# Side-chain swaps in a nanobody against the macrophage colony-stimulating factor 1 receptor

An exposed tryptophan, flanked by a leucine and an arginine, marks this site on an Ig-like C2-type domain of the human macrophage colony-stimulating factor 1 receptor. The site spans the face of a β-sheet, its edge and an adjoining loop.

Target sequence: AYLNLSSEQNLIQEVTVGEGLNLKVMVEAYPGLQGFNWTYLGPFSDHQPEPKLANATTKDTYRHTFTLSLPRLKPSEAGRYSFLARNPGGWRALTFELTLR

Starting nanobody (VHH, 121 residues): QVQLVESGGGLVQAGGSLRLSCAASGRTFSEYTMGWFRQAPGKEREFVAVVFPGGGDTDYAHSVKGRFTISRDNAKNTVYLQMNSLKPEDTAVYYCAVNEPGGRGFGYIYWGQGTQVTVSS

The two are predicted to dock like this:
Amino acid sequence: AYLNLSSEQNLIQEVTVGEGLNLKVMVEAYPGLQGFNWTYLGPFSDHQPEPKLANATTKDTYRHTFTLSLPRLKPSEAGRYSFLARNPGGWRALTFELTLR
Amino acid sequence: QVQLVESGGGLVQAGGSLRLSCAASGRTFSEYTMGWFRQAPGKEREFVAVVFPGGGDTDYAHSVKGRFTISRDNAKNTVYLQMNSLKPEDTAVYYCAVNEPGGRGFGYIYWGQGTQVTVSS
Repeated sequence: AYLNLSSEQNLIQEVTVGEGLNLKVMVEAYPGLQGFNWTYLGPFSDHQPEPKLANATTKDTYRHTFTLSLPRLKPSEAGRYSFLARNPGGWRALTFELTLR
Repeated sequence: QVQLVESGGGLVQAGGSLRLSCAASGRTFSEYTMGWFRQAPGKEREFVAVVFPGGGDTDYAHSVKGRFTISRDNAKNTVYLQMNSLKPEDTAVYYCAVNEPGGRGFGYIYWGQGTQVTVSS
């Protein structure tokens, strides 16, 4: 069994309020995924993120792309975002840190 | 309904150590992400450490790497933060946090009440 997470993006990014942002995680998994989740780890303010989520899976079912989108970044949405996935091989996570310019 | 209770804070001299504990109740959190955050006076709450389910992938704020260690005991629904080589800059209220494993693919964090850590020079 294997479960590998990666991204072509830098895990630490400088971001600008008001711009759109996508975080993309590529997953290779055998056997197939049993579950997945994005998590916002803060820092928190009065406003919580409301991202749009998307995913795609190849025909062989072993490769996936998961995308978290923030179409107009608010200052309160900077910070850490983690993607967590699970298959019979275990749990794996990949964390992005978004710092404001 | 979900309750998080931190303990282990206190006053310690620089260079010393403390171990924080956080007991989660109300449900079993073996599949939840658990973590620690802190807030110093006049600053926003900041990330300190996180431990993911299943095998203990971890991540740390740069300022604490090598000095702090997060761990979890799923049988006790408890997360720990071992803090070594403490500095005055570590003075803050430390909050335990758990993330529900998002039923819709994105989860939010539940917070505890916090425990004060004060590091004297």

All structures, and all judgements of whether a swap helps, harms or preserves binding, are computed rather than measured. Numbering runs sequentially along each chain and follows no antibody scheme.

In the starting model, binder Glu31 in CDR1 and Pro53 in CDR2 lie against that tryptophan, target Trp91. Binder Glu31 and Asp59 form salt bridges with target Arg86 and Arg80, respectively, while binder Phe37, Val50 and Ile109 gather around target Leu41. In CDR3, Gly105 and Gly107 hydrogen-bond to the backbone of target Trp38, and the intervening Phe106 sits in a pocket that includes target Trp38, Tyr40, Pro51 and Leu68. Each round alters the binder, starting from the best design so far.

## Round 1: Asp57 to Val, Phe106 to Gln, Ile109 to Tyr

Applied to the starting design, these swaps are predicted to disfavor binding. Binder Val57 reaches target Trp91, and binder Tyr109 hydrogen-bonds to the target backbone from Tyr40 to Gly42. However, binder Gln106 only grazes target Pro51, the pose shifts, and binder Gly107 loses its backbone bond. Vacating a hydrophobic pocket plausibly outweighs the gains, although no swap is isolated. The starting design stays.

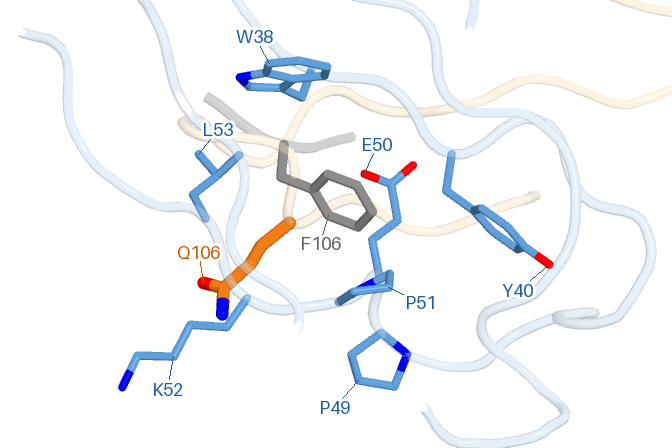
Phe106 to Gln, with the old side chain gray, the new one orange and target residues, including Trp38, Tyr40 and Pro51, blue. Here and below, any dashes link polar atoms that lie close in one sampled model; the description keeps to bonds found in a majority of the models.

## Round 2: Pro101 to Thr

With Pro101 to Thr, interaction with the target is expected to be favored. The CDR3 proline hardly reaches target Asn37, whereas threonine rests against it. Elsewhere, the backbone of binder Tyr60 gains a hydrogen bond to target Arg80, and binder Ile109 meets target Thr39. Removing the proline ring may let the loop settle closer to the sheet. Thr101 is carried forward.

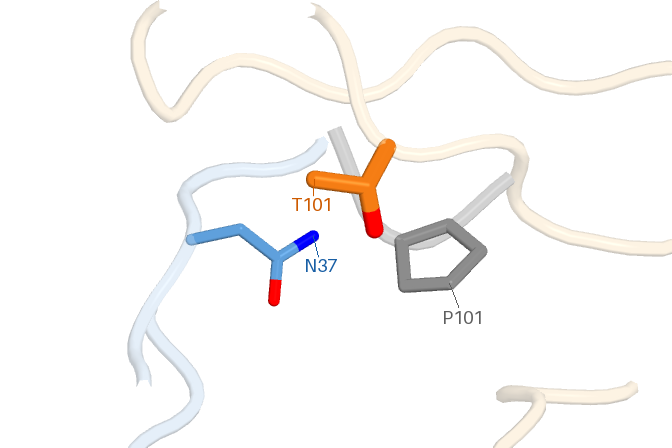
Pro101 to Thr beside target Asn37.

## Round 3: Tyr108 to His

The modelled grip of the Tyr108 to His variant loosens. This CDR3 tyrosine only brushes target Gln48, and the smaller, more polar histidine finds no lasting partner. Binder Ile109 also leaves target Leu41, although binder Thr101 gains contact with target Leu84 and Trp91. These mixed changes do not clearly explain the result, and Tyr108 stays.

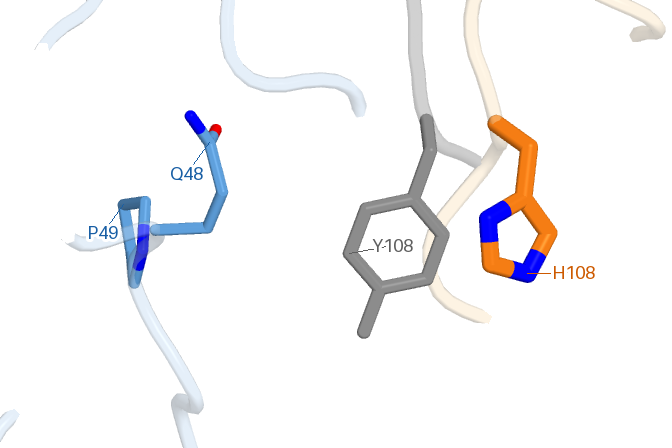
Tyr108 to His near target Gln48 and Pro49.

## Round 4: Phe52 to Leu, Asp57 to Ala, Asn99 to Tyr

If these swaps are made, binding is predicted to be much poorer, and the variant cannot be placed reliably on the target. Binder Phe52 had covered target Ser82, Leu84 and Ala93, while binder Asn99 hydrogen-bonded to target Asn37 and Thr39. Leucine may cover the sheet less well than a flat ring, and tyrosine may crowd position 99, but their effects cannot be separated. None of the swaps is kept.

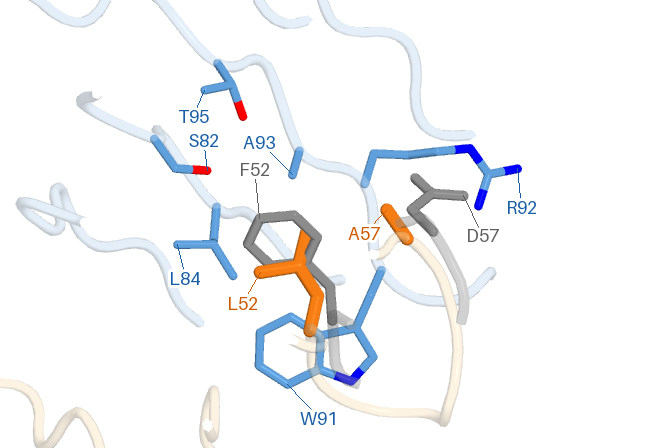
Phe52 to Leu and Asp57 to Ala, with target Ser82, Leu84, Arg92 and Ala93.

## Round 5: Asn99 to Ile

Applied to the best design so far, Asn99 to Ile is roughly neutral for predicted binding. At the base of CDR3, isoleucine gives up the hydrogen bonds to target Asn37 and Thr39 but still leans on the latter. Binder Phe37 and His62 pick up contacts as binder Ile109 loses its own. The hydrogen bonds appear dispensable when a suitably shaped side chain fills the space. With no clear gain, Asn99 remains.

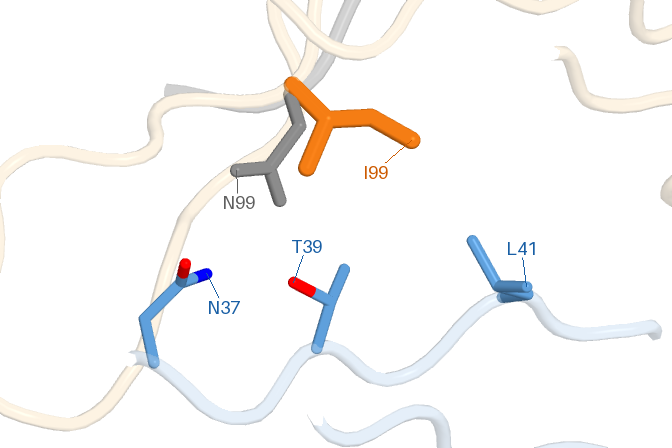
Asn99 to Ile beside target Asn37, Thr39 and Leu41.

## Round 6: Asn99 to Gly

With Asn99 to Gly, interaction is expected to be strongly disfavored, and no dependable complex emerges. Glycine removes both the hydrogen-bonding amide and the bulk that met target Thr39. Since isoleucine is tolerated, lost packing or a more flexible loop base is the likelier cause. The swap is dropped.

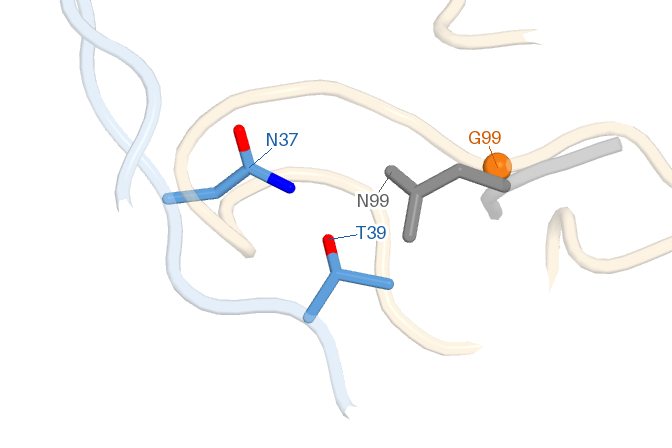
Asn99 to Gly, laid onto the earlier design's pose, with target Asn37 and Thr39.

## Round 7: Pro53 to Gly

The predicted grip of the Pro53 to Gly variant loosens sharply, leaving its position on the target uncertain. Proline had set its nonpolar ring against target Leu84 and Trp91 while restricting the CDR2 backbone. Glycine supplies neither surface nor rigidity, and either loss could matter. Pro53 is retained.

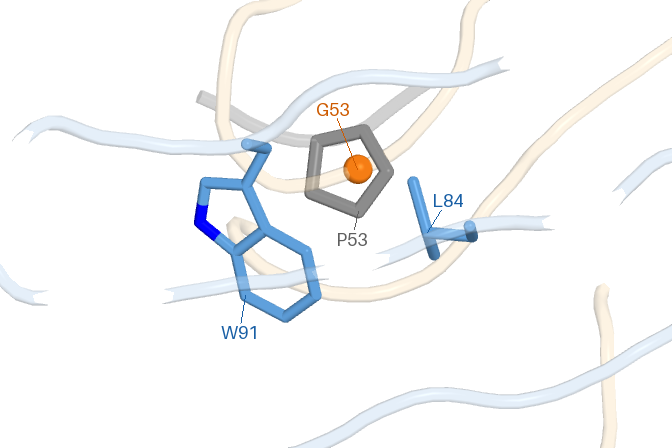
Pro53 to Gly, superimposed on the earlier design's pose, with target Leu84 and Trp91.

## Round 8: Asp57 to Gly, Gly105 to Lys, Phe106 to His

If these swaps are combined, computed binding is far poorer, with no trustworthy pose to inspect. Lysine at binder position 105 may hinder the close backbone approach to target Trp38, and histidine brings a smaller, polar ring to the neighboring hydrophobic pocket. Binder Asp57 had made only glancing contact, though glycine there could loosen CDR2. All three are discarded.

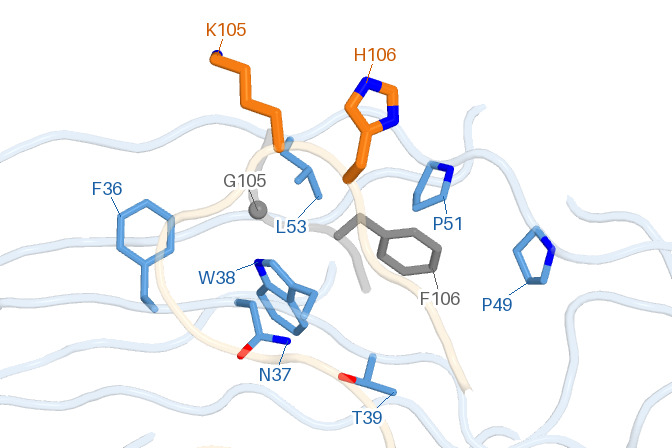
Phe106 to His and Gly105 to Lys, laid onto the earlier design's pose, with target Phe36, Trp38 and Pro51.

## Round 9: Asp57 to Leu, Phe106 to Val, Gly107 to Tyr

Applied together, these swaps are predicted to disfavor binding heavily. In a shifted pose, binder Leu57 meets target Trp91 and Arg92, binder Val106 pairs with the backbone of target Tyr40, and binder Tyr107 lies against target Tyr40 and Glu50. Yet valine does not reach target Trp38 or Leu68, and binder Gly105 loses its backbone bond. The new contacts seem a poor exchange for the original CDR3 fit, and the design is unchanged.

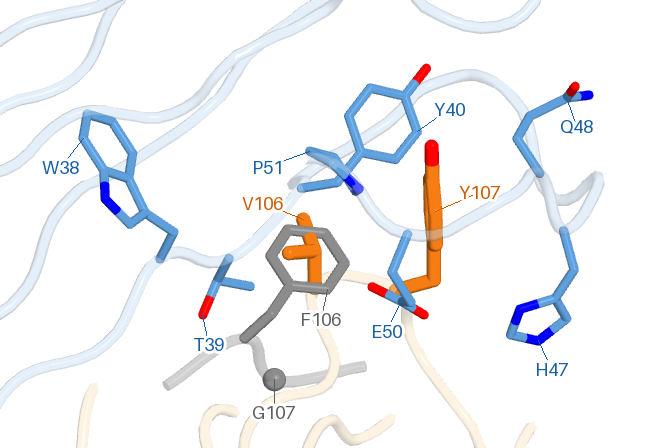
Phe106 to Val and Gly107 to Tyr among target Trp38, Tyr40, Glu50 and Pro51.

## Round 10: Thr101 to Phe, Arg104 to Ile, Ile109 to Leu

With these CDR3 swaps, interaction is expected to be favored. Where threonine touched only target Asn37, phenylalanine also reaches target Gly35, Phe36, Leu84, Arg86 and Trp91, a broad patch suited to an aromatic ring. Binder Ile104 rests on target Phe36, whereas the arginine had no stable partner, and binder Leu109 keeps the contact with target Leu41.

Binder Gly107 and Tyr108 also gain hydrogen bonds to the backbones of target Tyr40 and Pro49, respectively. This round alone cannot divide the credit, and all three swaps are carried forward.

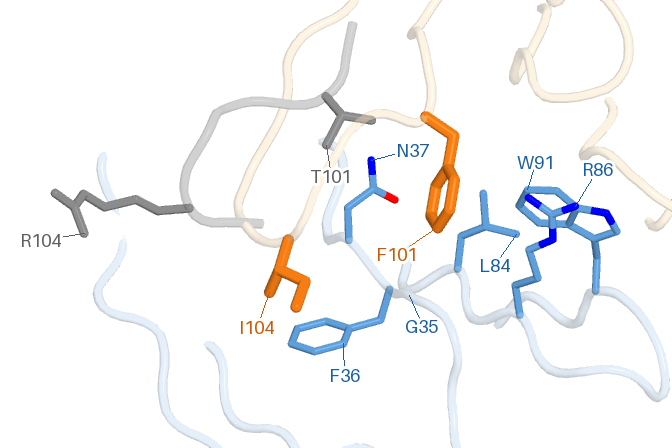
Thr101 to Phe and Arg104 to Ile, with the old binder laid onto the new pose, near target Phe36, Asn37, Leu84, Arg86 and Trp91.

## Round 11: Gly54 to Leu

The computed grip of the Gly54 to Leu variant loosens greatly, and no convincing docking remains. The CDR2 glycine had just skimmed target Trp91. There may be no room for leucine, or the turn may need backbone angles that glycine adopts most easily. Gly54 stays.

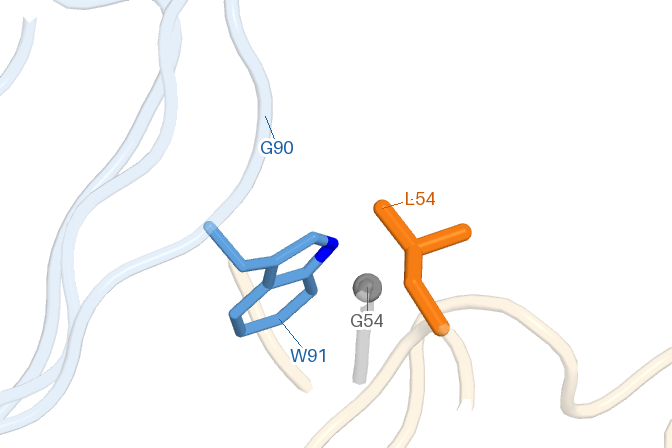
Gly54 to Leu next to target Gly90 and Trp91.

## Round 12: Phe101 to Leu

If Phe101 to Leu is made, binding is predicted to be much poorer. Leucine retains only target Asn37 from the patch that the ring covered, and binder Asn99 loses its hydrogen bond to that residue. This single swap suggests that the ring's reach and flatness matter beyond its hydrophobicity. Phe101 is kept.

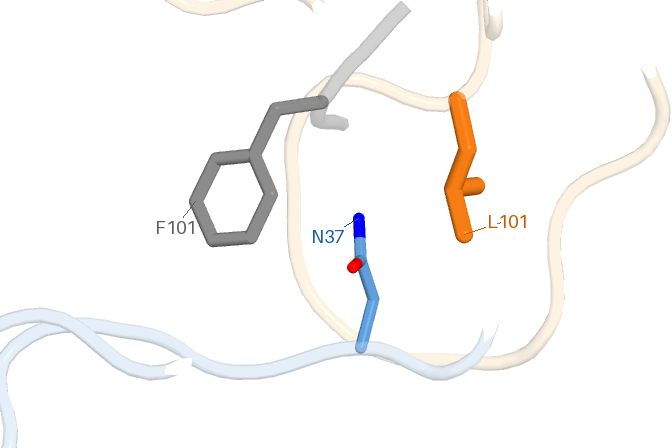
Phe101 to Leu beside target Asn37, with the old binder laid onto the new pose.

## Round 13: Pro53 to Phe

Applied to the best design so far, Pro53 to Phe strongly disfavors modelled binding. An aromatic ring might seem a natural partner for target Leu84 and Trp91, but no reliable pose results. As glycine also fares badly, the position probably depends on proline's compact shape or backbone constraint. The swap is set aside.

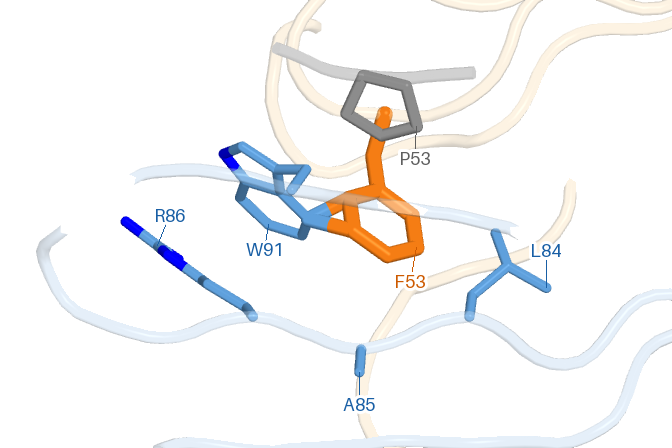
Pro53 to Phe with target Leu84, Arg86 and Trp91.

## Round 14: Pro53 to Val, Phe106 to Met, Tyr108 to Ser

With these swaps, interaction is expected to be greatly disfavored, and the bound arrangement is unresolved. Valine removes the CDR2 proline, methionine replaces the rigid pocket-filling ring with a flexible chain, and serine is probably too short to reproduce tyrosine's hydrogen bond to target Pro49. Any of them could contribute, and none is adopted.

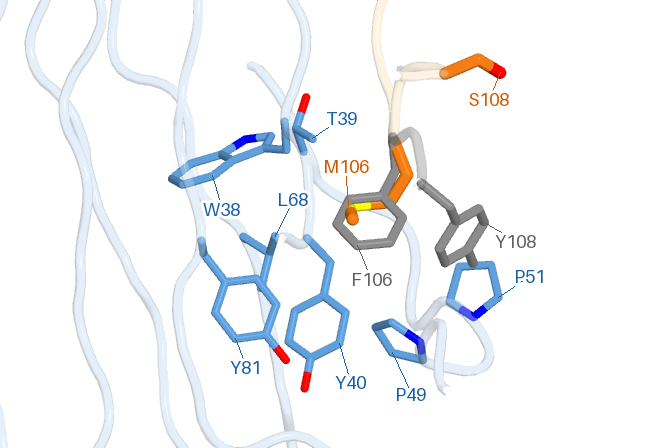
Phe106 to Met and Tyr108 to Ser, with target Trp38, Tyr40, Pro49, Pro51 and Leu68.

## Round 15: Phe52 to Ile, Asn99 to Leu, Tyr108 to Trp

The predicted grip of this variant loosens severely, without a credible model of the complex. It lacks the ring over target Ser82, Leu84 and Ala93, the amide bonded to target Asn37 and Thr39, and the tyrosine beside target Pro49. Round 5 argues against blaming the amide's hydrogen bonds alone, though leucine need not fit as isoleucine does. The best design so far stands.

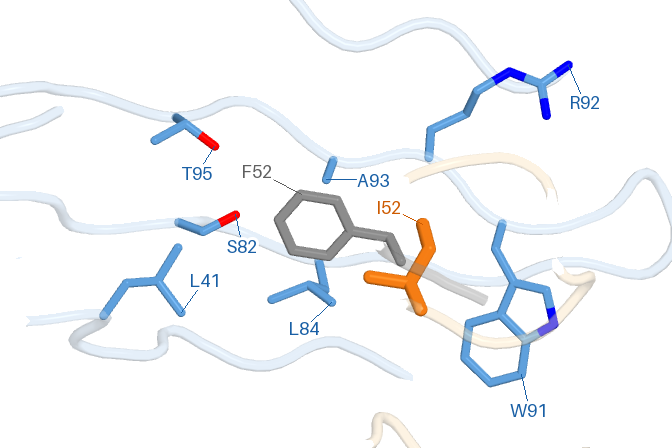
Phe52 to Ile with target Ser82, Leu84 and Ala93.

## Round 16: Thr58 to Ile

If Thr58 to Ile is made, binding is predicted to be better. Neither side chain at this CDR2 position makes sustained contact with the target. The adjacent binder Asp57 now settles against target Ala93, while binder Tyr60 loses its backbone hydrogen bond to target Arg80. An indirect effect on CDR2 shape is possible, but the contacts do not establish a cause. Ile58 is carried forward.

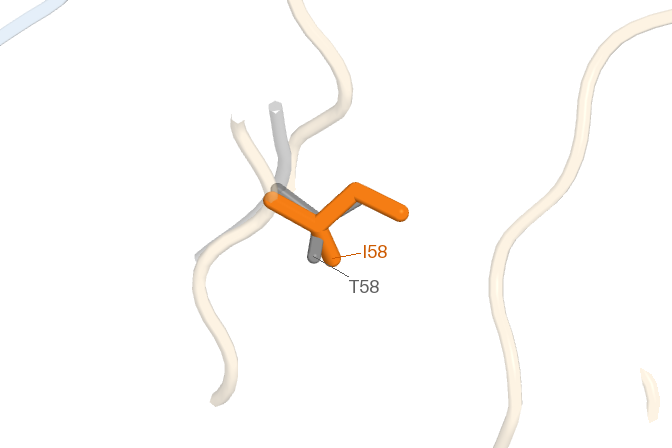
Thr58 to Ile, with no target residue close enough to be drawn.

## Round 17: Pro53 to Tyr, Asp59 to Glu, Phe101 to Gln

Applied as a set, these swaps are computed to disfavor binding strongly, and the binder has no well-defined placement. Both the proline and the phenylalanine that met target Leu84 and Trp91 are gone. Glutamate preserves the charge that paired with target Arg80 but lengthens the side chain, and its own effect cannot be read here. The set is dropped.

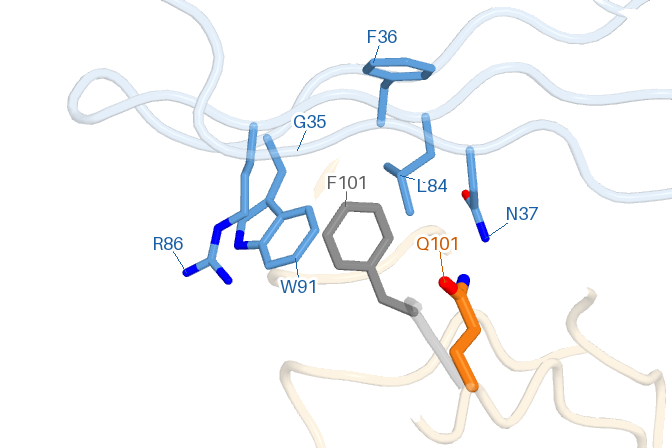
Phe101 to Gln, laid onto the earlier design's pose, with target Asn37, Leu84, Arg86 and Trp91.

## Round 18: Phe101 to Ile

With Phe101 to Ile, interaction is expected to be strongly disfavored. Isoleucine holds no persistent target contact, and binder Gly103 and Ile104 lose their backbone hydrogen bonds with target Phe36. As with leucine, an aliphatic side chain seems unable to replace the ring, which may also help align the following stretch of CDR3. Phe101 remains.

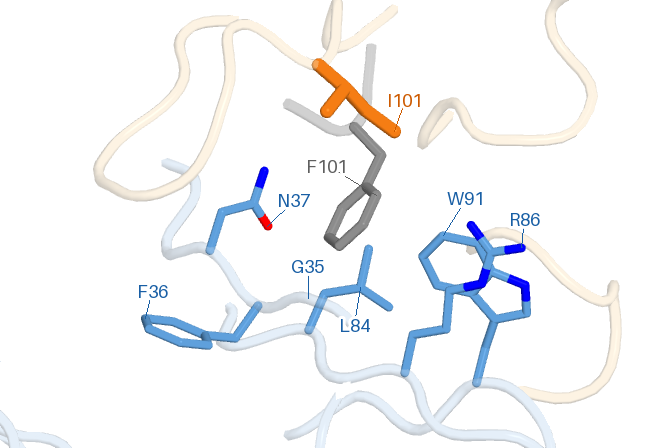
Phe101 to Ile with target Phe36, Asn37, Leu84 and Trp91.

## The final design: Thr58 to Ile, Pro101 to Phe, Arg104 to Ile, Ile109 to Leu

The best design overall comes from round 16. It is predicted to bind far better than the starting nanobody, and its interface is modelled with confidence.

Final sequence: QVQLVESGGGLVQAGGSLRLSCAASGRTFSEYTMGWFRQAPGKEREFVAVVFPGGGDIDYAHSVKGRFTISRDNAKNTVYLQMNSLKPEDTAVYYCAVNEFGGIGFGYLYWGQGTQVTVSS

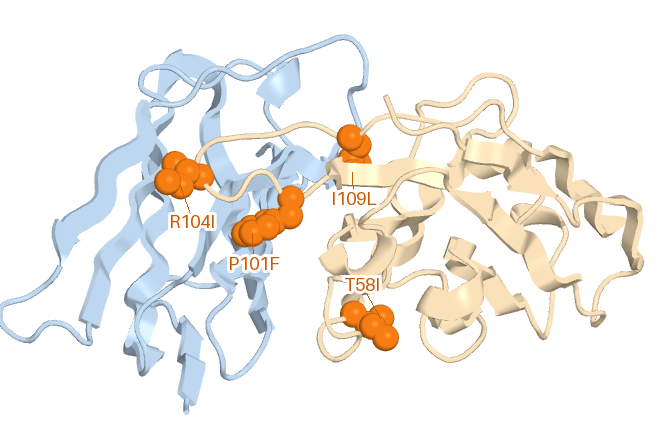
The final complex, with the target pale blue, the binder pale orange and side chains that differ from the start as orange spheres.

## What the target favors in a binder

The predictions favor a CDR3 that pairs its backbone with target Phe36, Trp38 and Tyr40, using binder Gly103, Ile104, Gly105 and Gly107. Two phenylalanines accompany this pairing. Binder Phe101 spans the patch from target Gly35 to Trp91, and single swaps support the need for its ring. Binder Phe106 fills the pocket by target Trp38 and Leu68; every variant lacking it fares worse, though each carries other swaps too. Nearby, the models prefer tyrosine to histidine at binder position 108 and accept asparagine or isoleucine at 99.

On the sheet face, the predictions favor compact Pro53 and Gly54 in CDR2 beside target Trp91. The best model also keeps binder Phe52 over target Leu84, binder Phe37 and Leu109 around target Leu41, and acidic binder Glu31 and Asp59 opposite target Arg86 and Arg80, although none of these is tested alone. Isoleucine is preferred to threonine at binder position 58, apparently for indirect reasons.

The predictions argue against aliphatic replacements for binder Phe101, smaller or more polar residues at 106, glycine at 99, substitutes for Pro53, and bulk at Gly54 or, less certainly, at Gly105 and Gly107.